# Side-chain changes in a nanobody against alpha-amylase

One tyrosine, exposed on a strand of an Actinomycetes alpha-amylase, lay at the centre of the site where a nanobody (VHH) was modelled. Every structure and binding outcome described here was computed, and none was measured.

Target sequence: MTTTRRVLTGLAAAGLVISVLGTGSAGAATKGKIYISNNCGKAVSTTIHLTNGSMIAGTGAAPAGSYFGYPVNPGTYQVRVPAGNRNVTILDLGSKAHTAVVRAC

Starting nanobody: EVQLVESGGGLVQPGRSLTLSCAASGFTSDDYEMGWYRQAPGKQRELVAAIILDFTFYADSVKGRFTISRDNAKNSIYLQMNSLRPEDTALYYCARDKDDSDDFGDYVWGQGTQVTVSS

Numbering ran sequentially along each chain, without an antibody scheme. The central tyrosine was target Y67, and binder E33, I52 and F104 rested on both it and target Y35. Around this patch, binder aspartates paired with target R6, K31, K33 and K96. Each trial was compared with the parent sequence, meaning the best design up to that point, and only changes that improved on it were carried forward.

## Trial 1: Y32M

Binder Y32, in CDR1, had no lasting contact with the target. With methionine there, predicted binding was essentially unchanged. M32 found no steady partner either. The binder shifted, and its D31 exchanged packing and a salt bridge with target K96 for a backbone hydrogen bond to target T99, possibly an even trade.

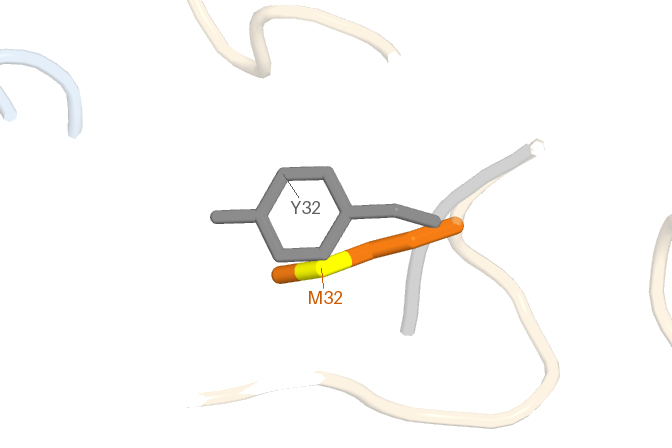
Y32M, with the old binder laid onto the new pose, the old side chain gray and the new one orange; target residues, blue in close-ups, were too distant to draw. Dashes in these pictures mark polar contacts in a single prediction; the text goes by what most predictions agree on, which may be fewer bonds.

## Trial 2: D99T

Threonine replaced binder D99, a CDR3 residue without a consistent target partner. The calculation favored neither version. In a shifted pose, T99 lay against target A97, while binder F104 lost its packing on target Y67. The gain and the loss may have cancelled.

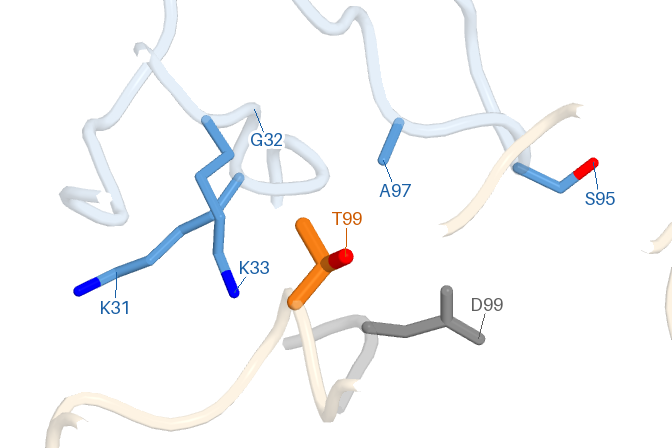
D99T with target K31, G32, K33, S95 and A97.

## Trial 3: D31E

Binder D31, in CDR1, rested against target K96 and formed a salt bridge with it. The longer glutamate was predicted to bind about equally well. E31 kept both interactions, probably because either acid could reach a flexible lysine. A shift added hydrogen bonds from binder D97 to target Y35 and from the binder K98 backbone to target K33, without evident benefit.

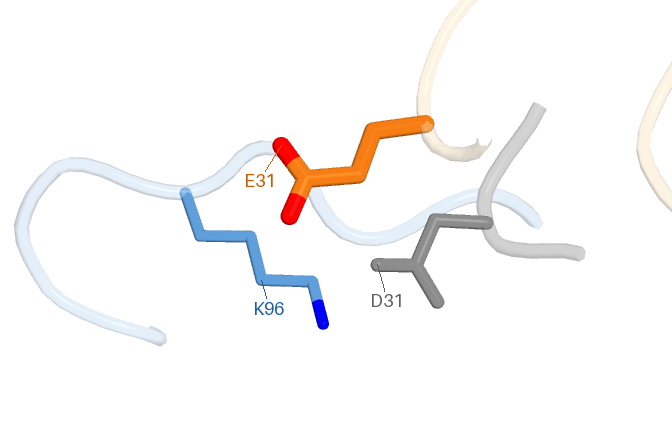
D31E with target K96.

## Trial 4: G105H

Binder G105, in CDR3, only grazed target V7. Changing it to histidine left predicted binding much as it was. H105 made no steady contact, although the pose moved and binder D97 gained a hydrogen bond to target Y35. There appeared to be room for a side chain but little for it to grip.

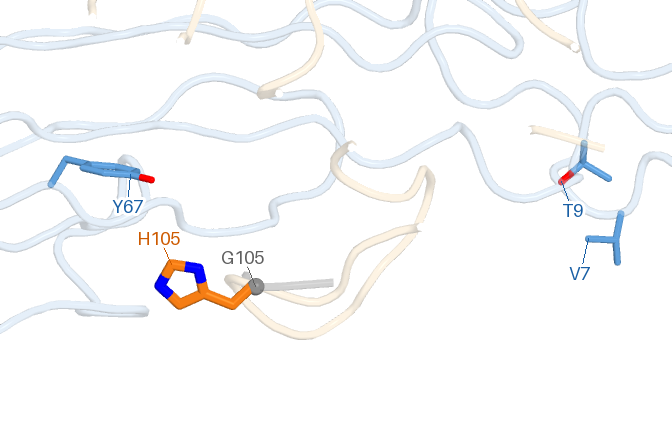
G105H with target V7, T9 and Y67.

## Trial 5: F104S

The ring of binder F104, in CDR3, lay across target Y35, Y67, F68 and G69. With serine in its place, predicted binding was weaker. The variant could not be placed reliably, so its contacts were unknown. A small polar side chain presumably could not replace the broad nonpolar face that had covered this patch.

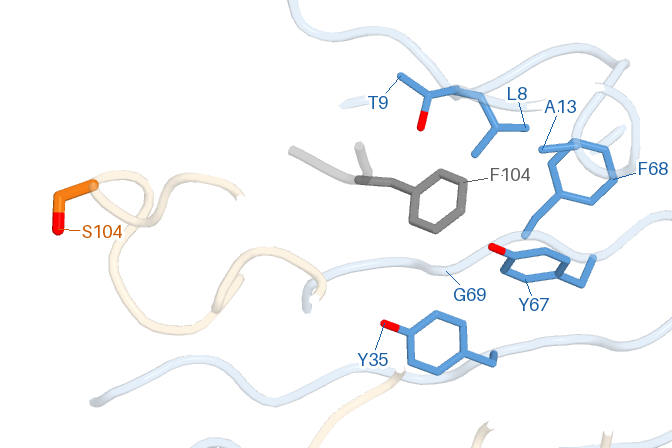
F104S laid onto the parent's pose, with target residues including Y35, Y67, F68 and G69.

## Trial 6: I52R

Binder I52, in CDR2, sat against target Y35 and Y67. Arginine here was predicted to impair binding severely, and no dependable pose emerged. The space beside the tyrosines probably suited the particular shape of isoleucine, which a long, charged side chain could not match.

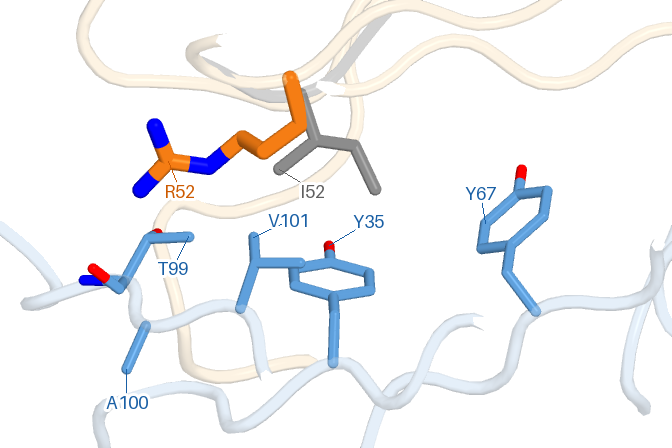
I52R laid onto the parent's pose, with target Y35, Y67, T99, A100 and V101.

## Trial 7: L53G

Neighbouring binder L53 made only light contact with target T99 and V101. The change to glycine was disfavored by the calculation, and the binder's placement became uncertain. Such slight contacts hardly explained the loss. Glycine may have loosened CDR2 as well as removing some nonpolar surface.

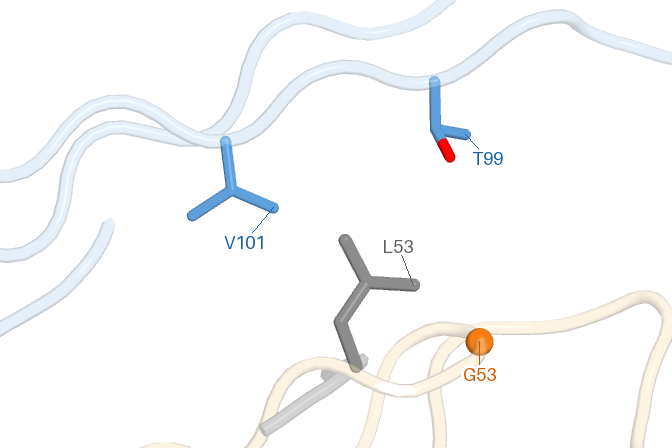
L53G with target T99 and V101.

## Trial 8: F104Y

This change added a hydroxyl to binder F104, whose ring covered target Y35, Y67, F68 and G69. The variant was predicted to bind worse and had no trustworthy pose. Burying a hydroxyl without a hydrogen-bond partner costs energy, so a polar tip may have been poorly accommodated here.

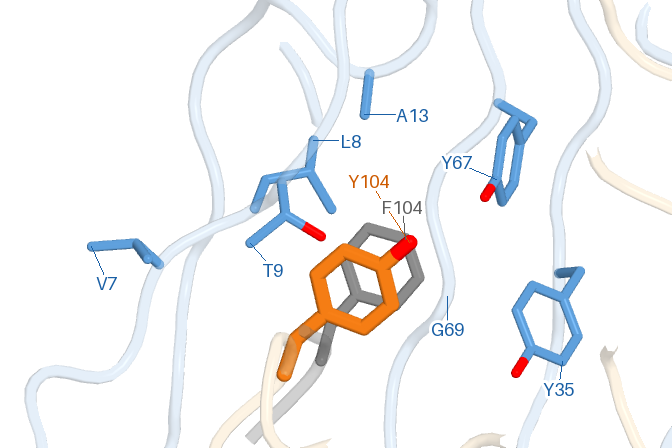
F104Y laid onto the parent's pose, with target residues including Y35, Y67 and G69.

## Trial 9: D103Y

Binder D103, in CDR3, formed a salt bridge with target R6. With tyrosine there, the modelled interface improved, and D103Y entered the parent sequence.

Y103 gave up the salt bridge and merely brushed target T4, R6 and P71. The pose shifted, however, bringing hydrogen bonds from the binder D31 backbone to target T99, binder D97 to target Y35, and the binder K98 backbone to target K33. The benefit may have come from this reseating, although each bond had appeared earlier without a gain.

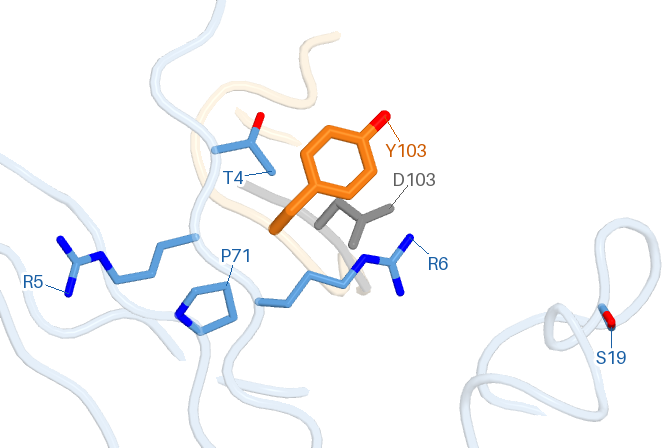
D103Y with target T4, R5, R6, S19 and P71.

## Trial 10: F104D

In the new parent sequence, binder F104 still lay on target Y35, Y67, F68 and G69. Aspartate made predicted binding far weaker and left no reliable pose. It probably combined two costs, the loss of ring packing and the removal of water from a charged group.

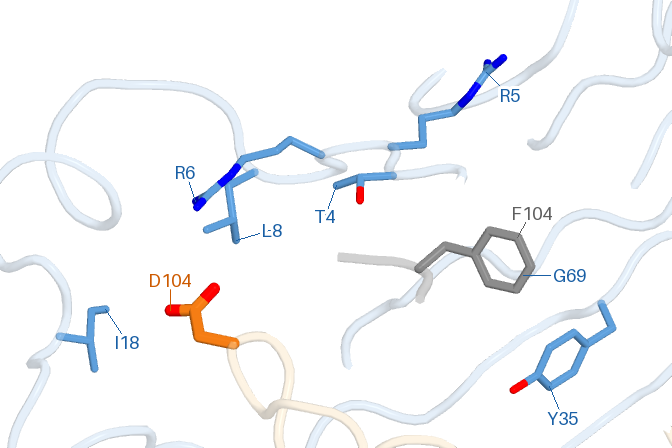
F104D laid onto the parent's pose, with target residues including R6, Y35 and G69.

## Trial 11: F104H

Histidine replaced binder F104 over the same target patch of Y35, Y67, F68 and G69. The calculation strongly disfavored it and did not settle on a placement. An aromatic ring alone was apparently insufficient, perhaps because this one was too small and polar.

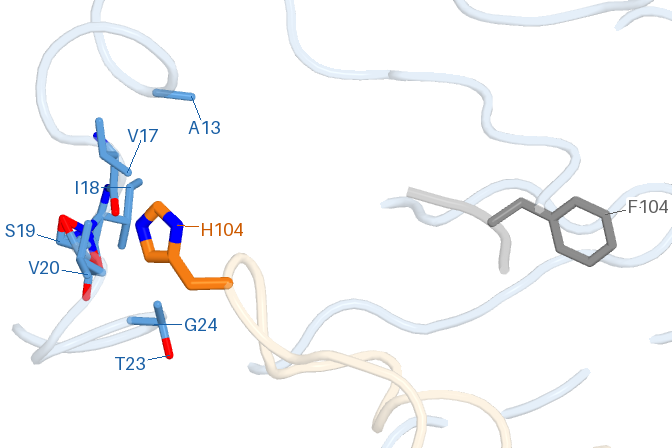
F104H laid onto the parent's pose, with target residues including A13, V17, I18 and V20.

## Trial 12: Y103H

Binder Y103 lightly touched target T4, R6 and P71. Histidine at this position was predicted to impair binding, and the complex was too uncertain for contacts to be read. Tyrosine's faint contacts offered little explanation, though its larger ring may have helped to position CDR3.

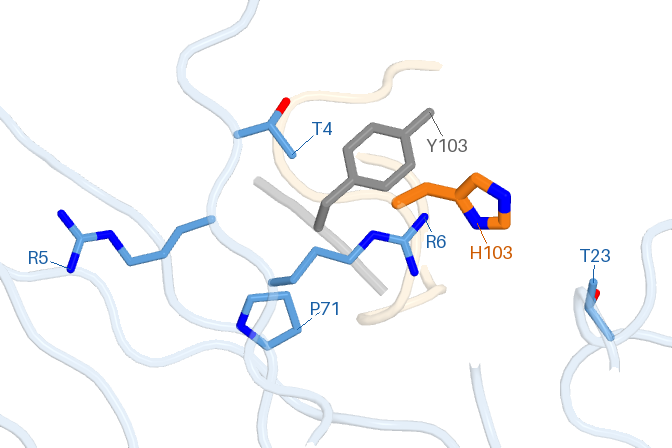
Y103H laid onto the parent's pose, with target T4, R5, R6, T23 and P71.

## Trial 13: F55E

Binder F55, in CDR2, leaned on target V101 and R103. Predicted binding was stronger with glutamate, so F55E was carried forward alongside D103Y.

E55 still lay against target R103 and now formed a salt bridge with it, while the packing on V101 dropped away. An arginine offers both a surface to rest on and a positive charge. Glutamate could use both, which probably outweighed the loss of the ring.

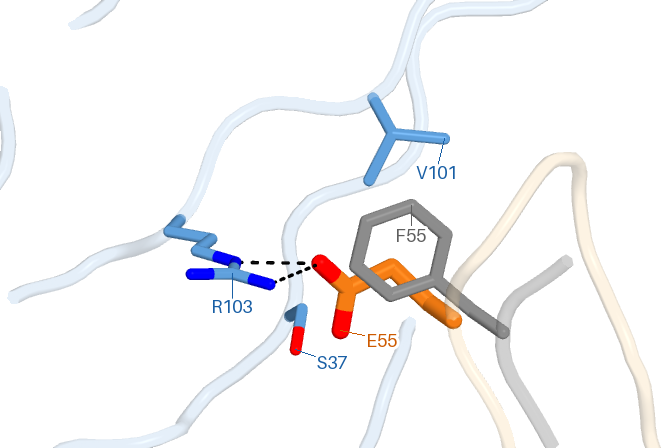
F55E with target S37, V101 and R103.

## Trial 14: Y32M

In the parent sequence carrying F55E and D103Y, binder Y32 just reached target K96. The methionine variant was predicted to bind better, and Y32M was kept.

M32 settled against target A97 as the pose shifted. Binder T28 gained packing on target S95, binder S29 hydrogen-bonded to the target A97 backbone, and binder D30 formed a salt bridge with target K96. Binder D31 let go of that lysine, and the binder K98 backbone lost its bond to target K33.

Flexible methionine may have let CDR1 lie more closely along this target loop. The same change had been neutral in trial 1, so its value apparently depended on one or both of the intervening changes.

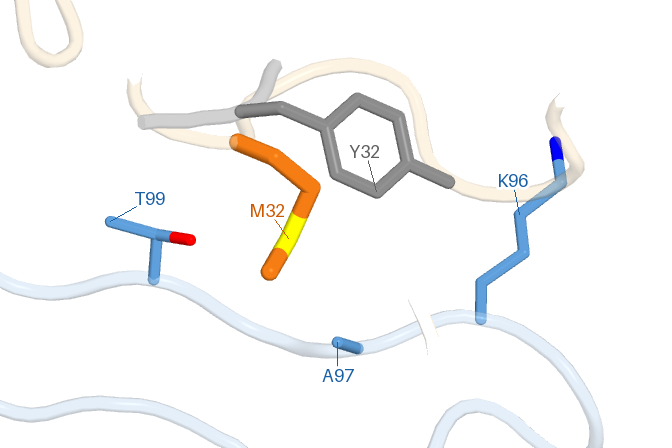
Y32M with target K96, A97 and T99.

## Trial 15: D97W

Binder D97, in CDR3, lay against target K33, formed a salt bridge with it and hydrogen-bonded to target Y35. With tryptophan, the modelled interface deteriorated sharply, and no credible pose remained. The bulky, uncharged ring could not reproduce the carboxylate's interactions and may also have crowded the site.

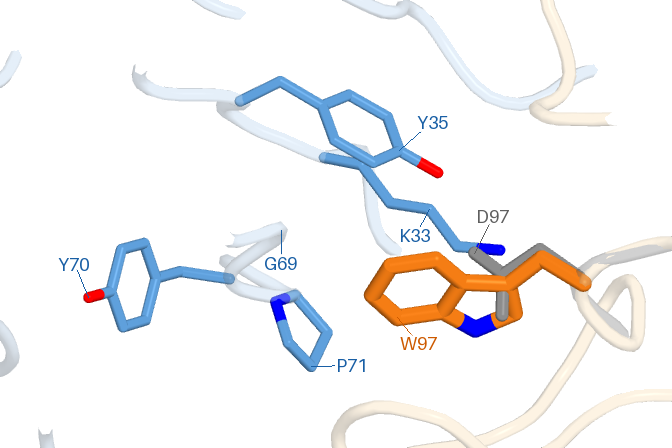
D97W with target K33, Y35, G69, Y70 and P71.

## Trial 16: Y107D

Binder Y107, at the end of CDR3, had only glancing contact with target Y67. The aspartate variant was predicted to bind far worse and could not be positioned with confidence. That contact did not account for so large an effect. The tyrosine may instead have supported the conformation of CDR3.

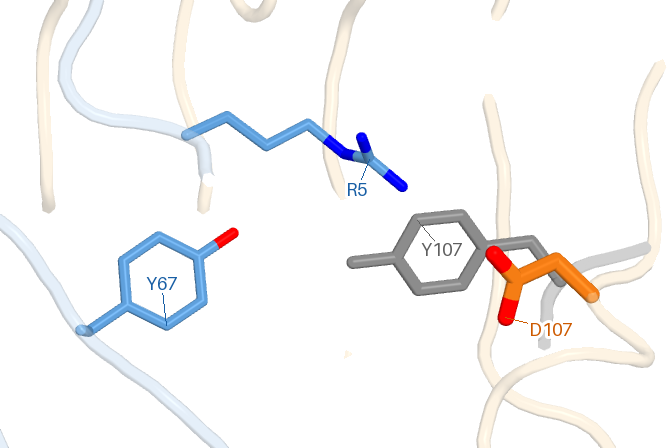
Y107D laid onto the parent's pose, with target R5 and Y67.

## Trial 17: F104W

Tryptophan enlarged the ring at binder position 104, where phenylalanine met target Y35, Y67, F68 and G69. Predicted binding stayed about level, and the parent sequence retained F104. In a shifted pose, W104 covered target Y67, F68 and G69 but no longer Y35, and binder D102 gained a salt bridge with target K31. A large, mostly nonpolar ring seemed to be what this position required.

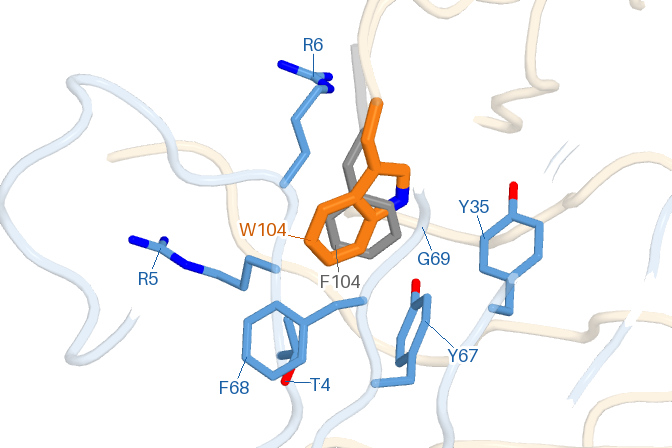
F104W with target residues including Y35, Y67, F68 and G69.

## Trial 18: Y103D

Binder Y103, now skimming target K33 and P71, was changed back to aspartate. Predicted binding became weaker, so the tyrosine stayed. D103 made a backbone hydrogen bond to target K33, but the pose moved and binder S101 lost its hydrogen bond to that lysine. As in trial 9, tyrosine seemed to help indirectly, through the seating of the loop.

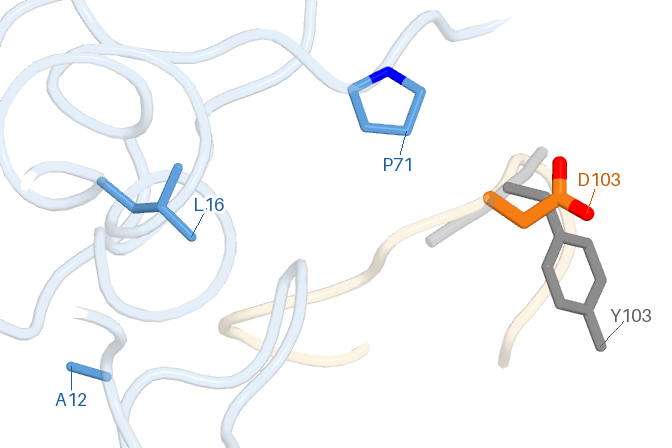
Y103D with target A12, L16 and P71.

## Trial 19: I52L

Binder I52 rested on target Y35, Y67 and V101. Its isomer leucine was heavily disfavored by the calculation and gave no dependable pose. Both residues are nonpolar and equal in size, but isoleucine branches closer to the backbone. Together with I52R, this suggested that exact shape mattered here.

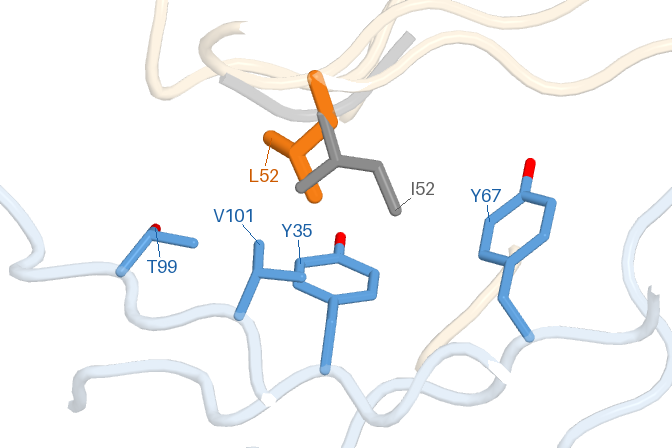
I52L with target Y35, Y67, T99 and V101.

## The resulting design: Y32M, F55E and D103Y

The best design overall carried Y32M, F55E and D103Y. It was predicted to bind far better than the starting nanobody, and its interface was modelled with confidence.

Final sequence: EVQLVESGGGLVQPGRSLTLSCAASGFTSDDMEMGWYRQAPGKQRELVAAIILDETFYADSVKGRFTISRDNAKNSIYLQMNSLRPEDTALYYCARDKDDSDYFGDYVWGQGTQVTVSS

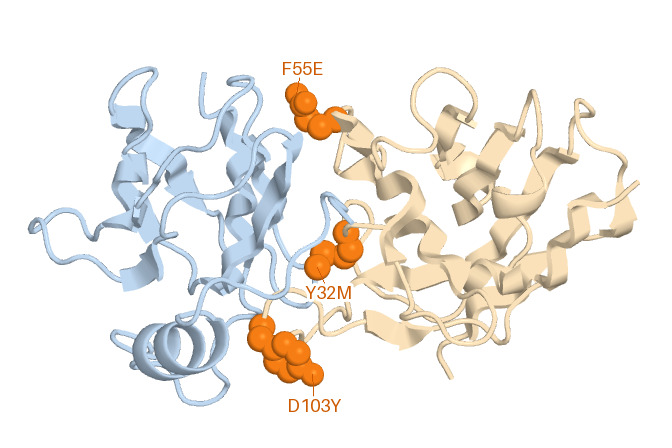
The whole final complex, with the target pale blue, the binder pale orange and the side chains of Y32M, F55E and D103Y as orange spheres.

## What the target asked of a binder

The predictions favored well-fitted nonpolar side chains over target Y35 and Y67, namely isoleucine at binder position 52 and phenylalanine or tryptophan at 104. Binder E33, L47, A50 and F57 also met this patch but were never varied.

Around that core, the calculation favored acids facing the target's basic residues, with binder D97 at target K33 and binder E55 at target R103. Methionine at binder position 32, against target A97, was favored only once the other changes were present. Binder L53, Y103 and Y107 were preferred to their replacements despite light contacts when tested, whereas the changes tried at binder positions 31, 99 and 105 made little difference.

The predictions argued against small, charged or polar side chains at binder position 104, including tyrosine and histidine, and against reshaping binder I52, even to leucine. Elsewhere in the binder, they disfavored glycine at 53, tryptophan at 97, histidine or aspartate at 103, and aspartate at 107.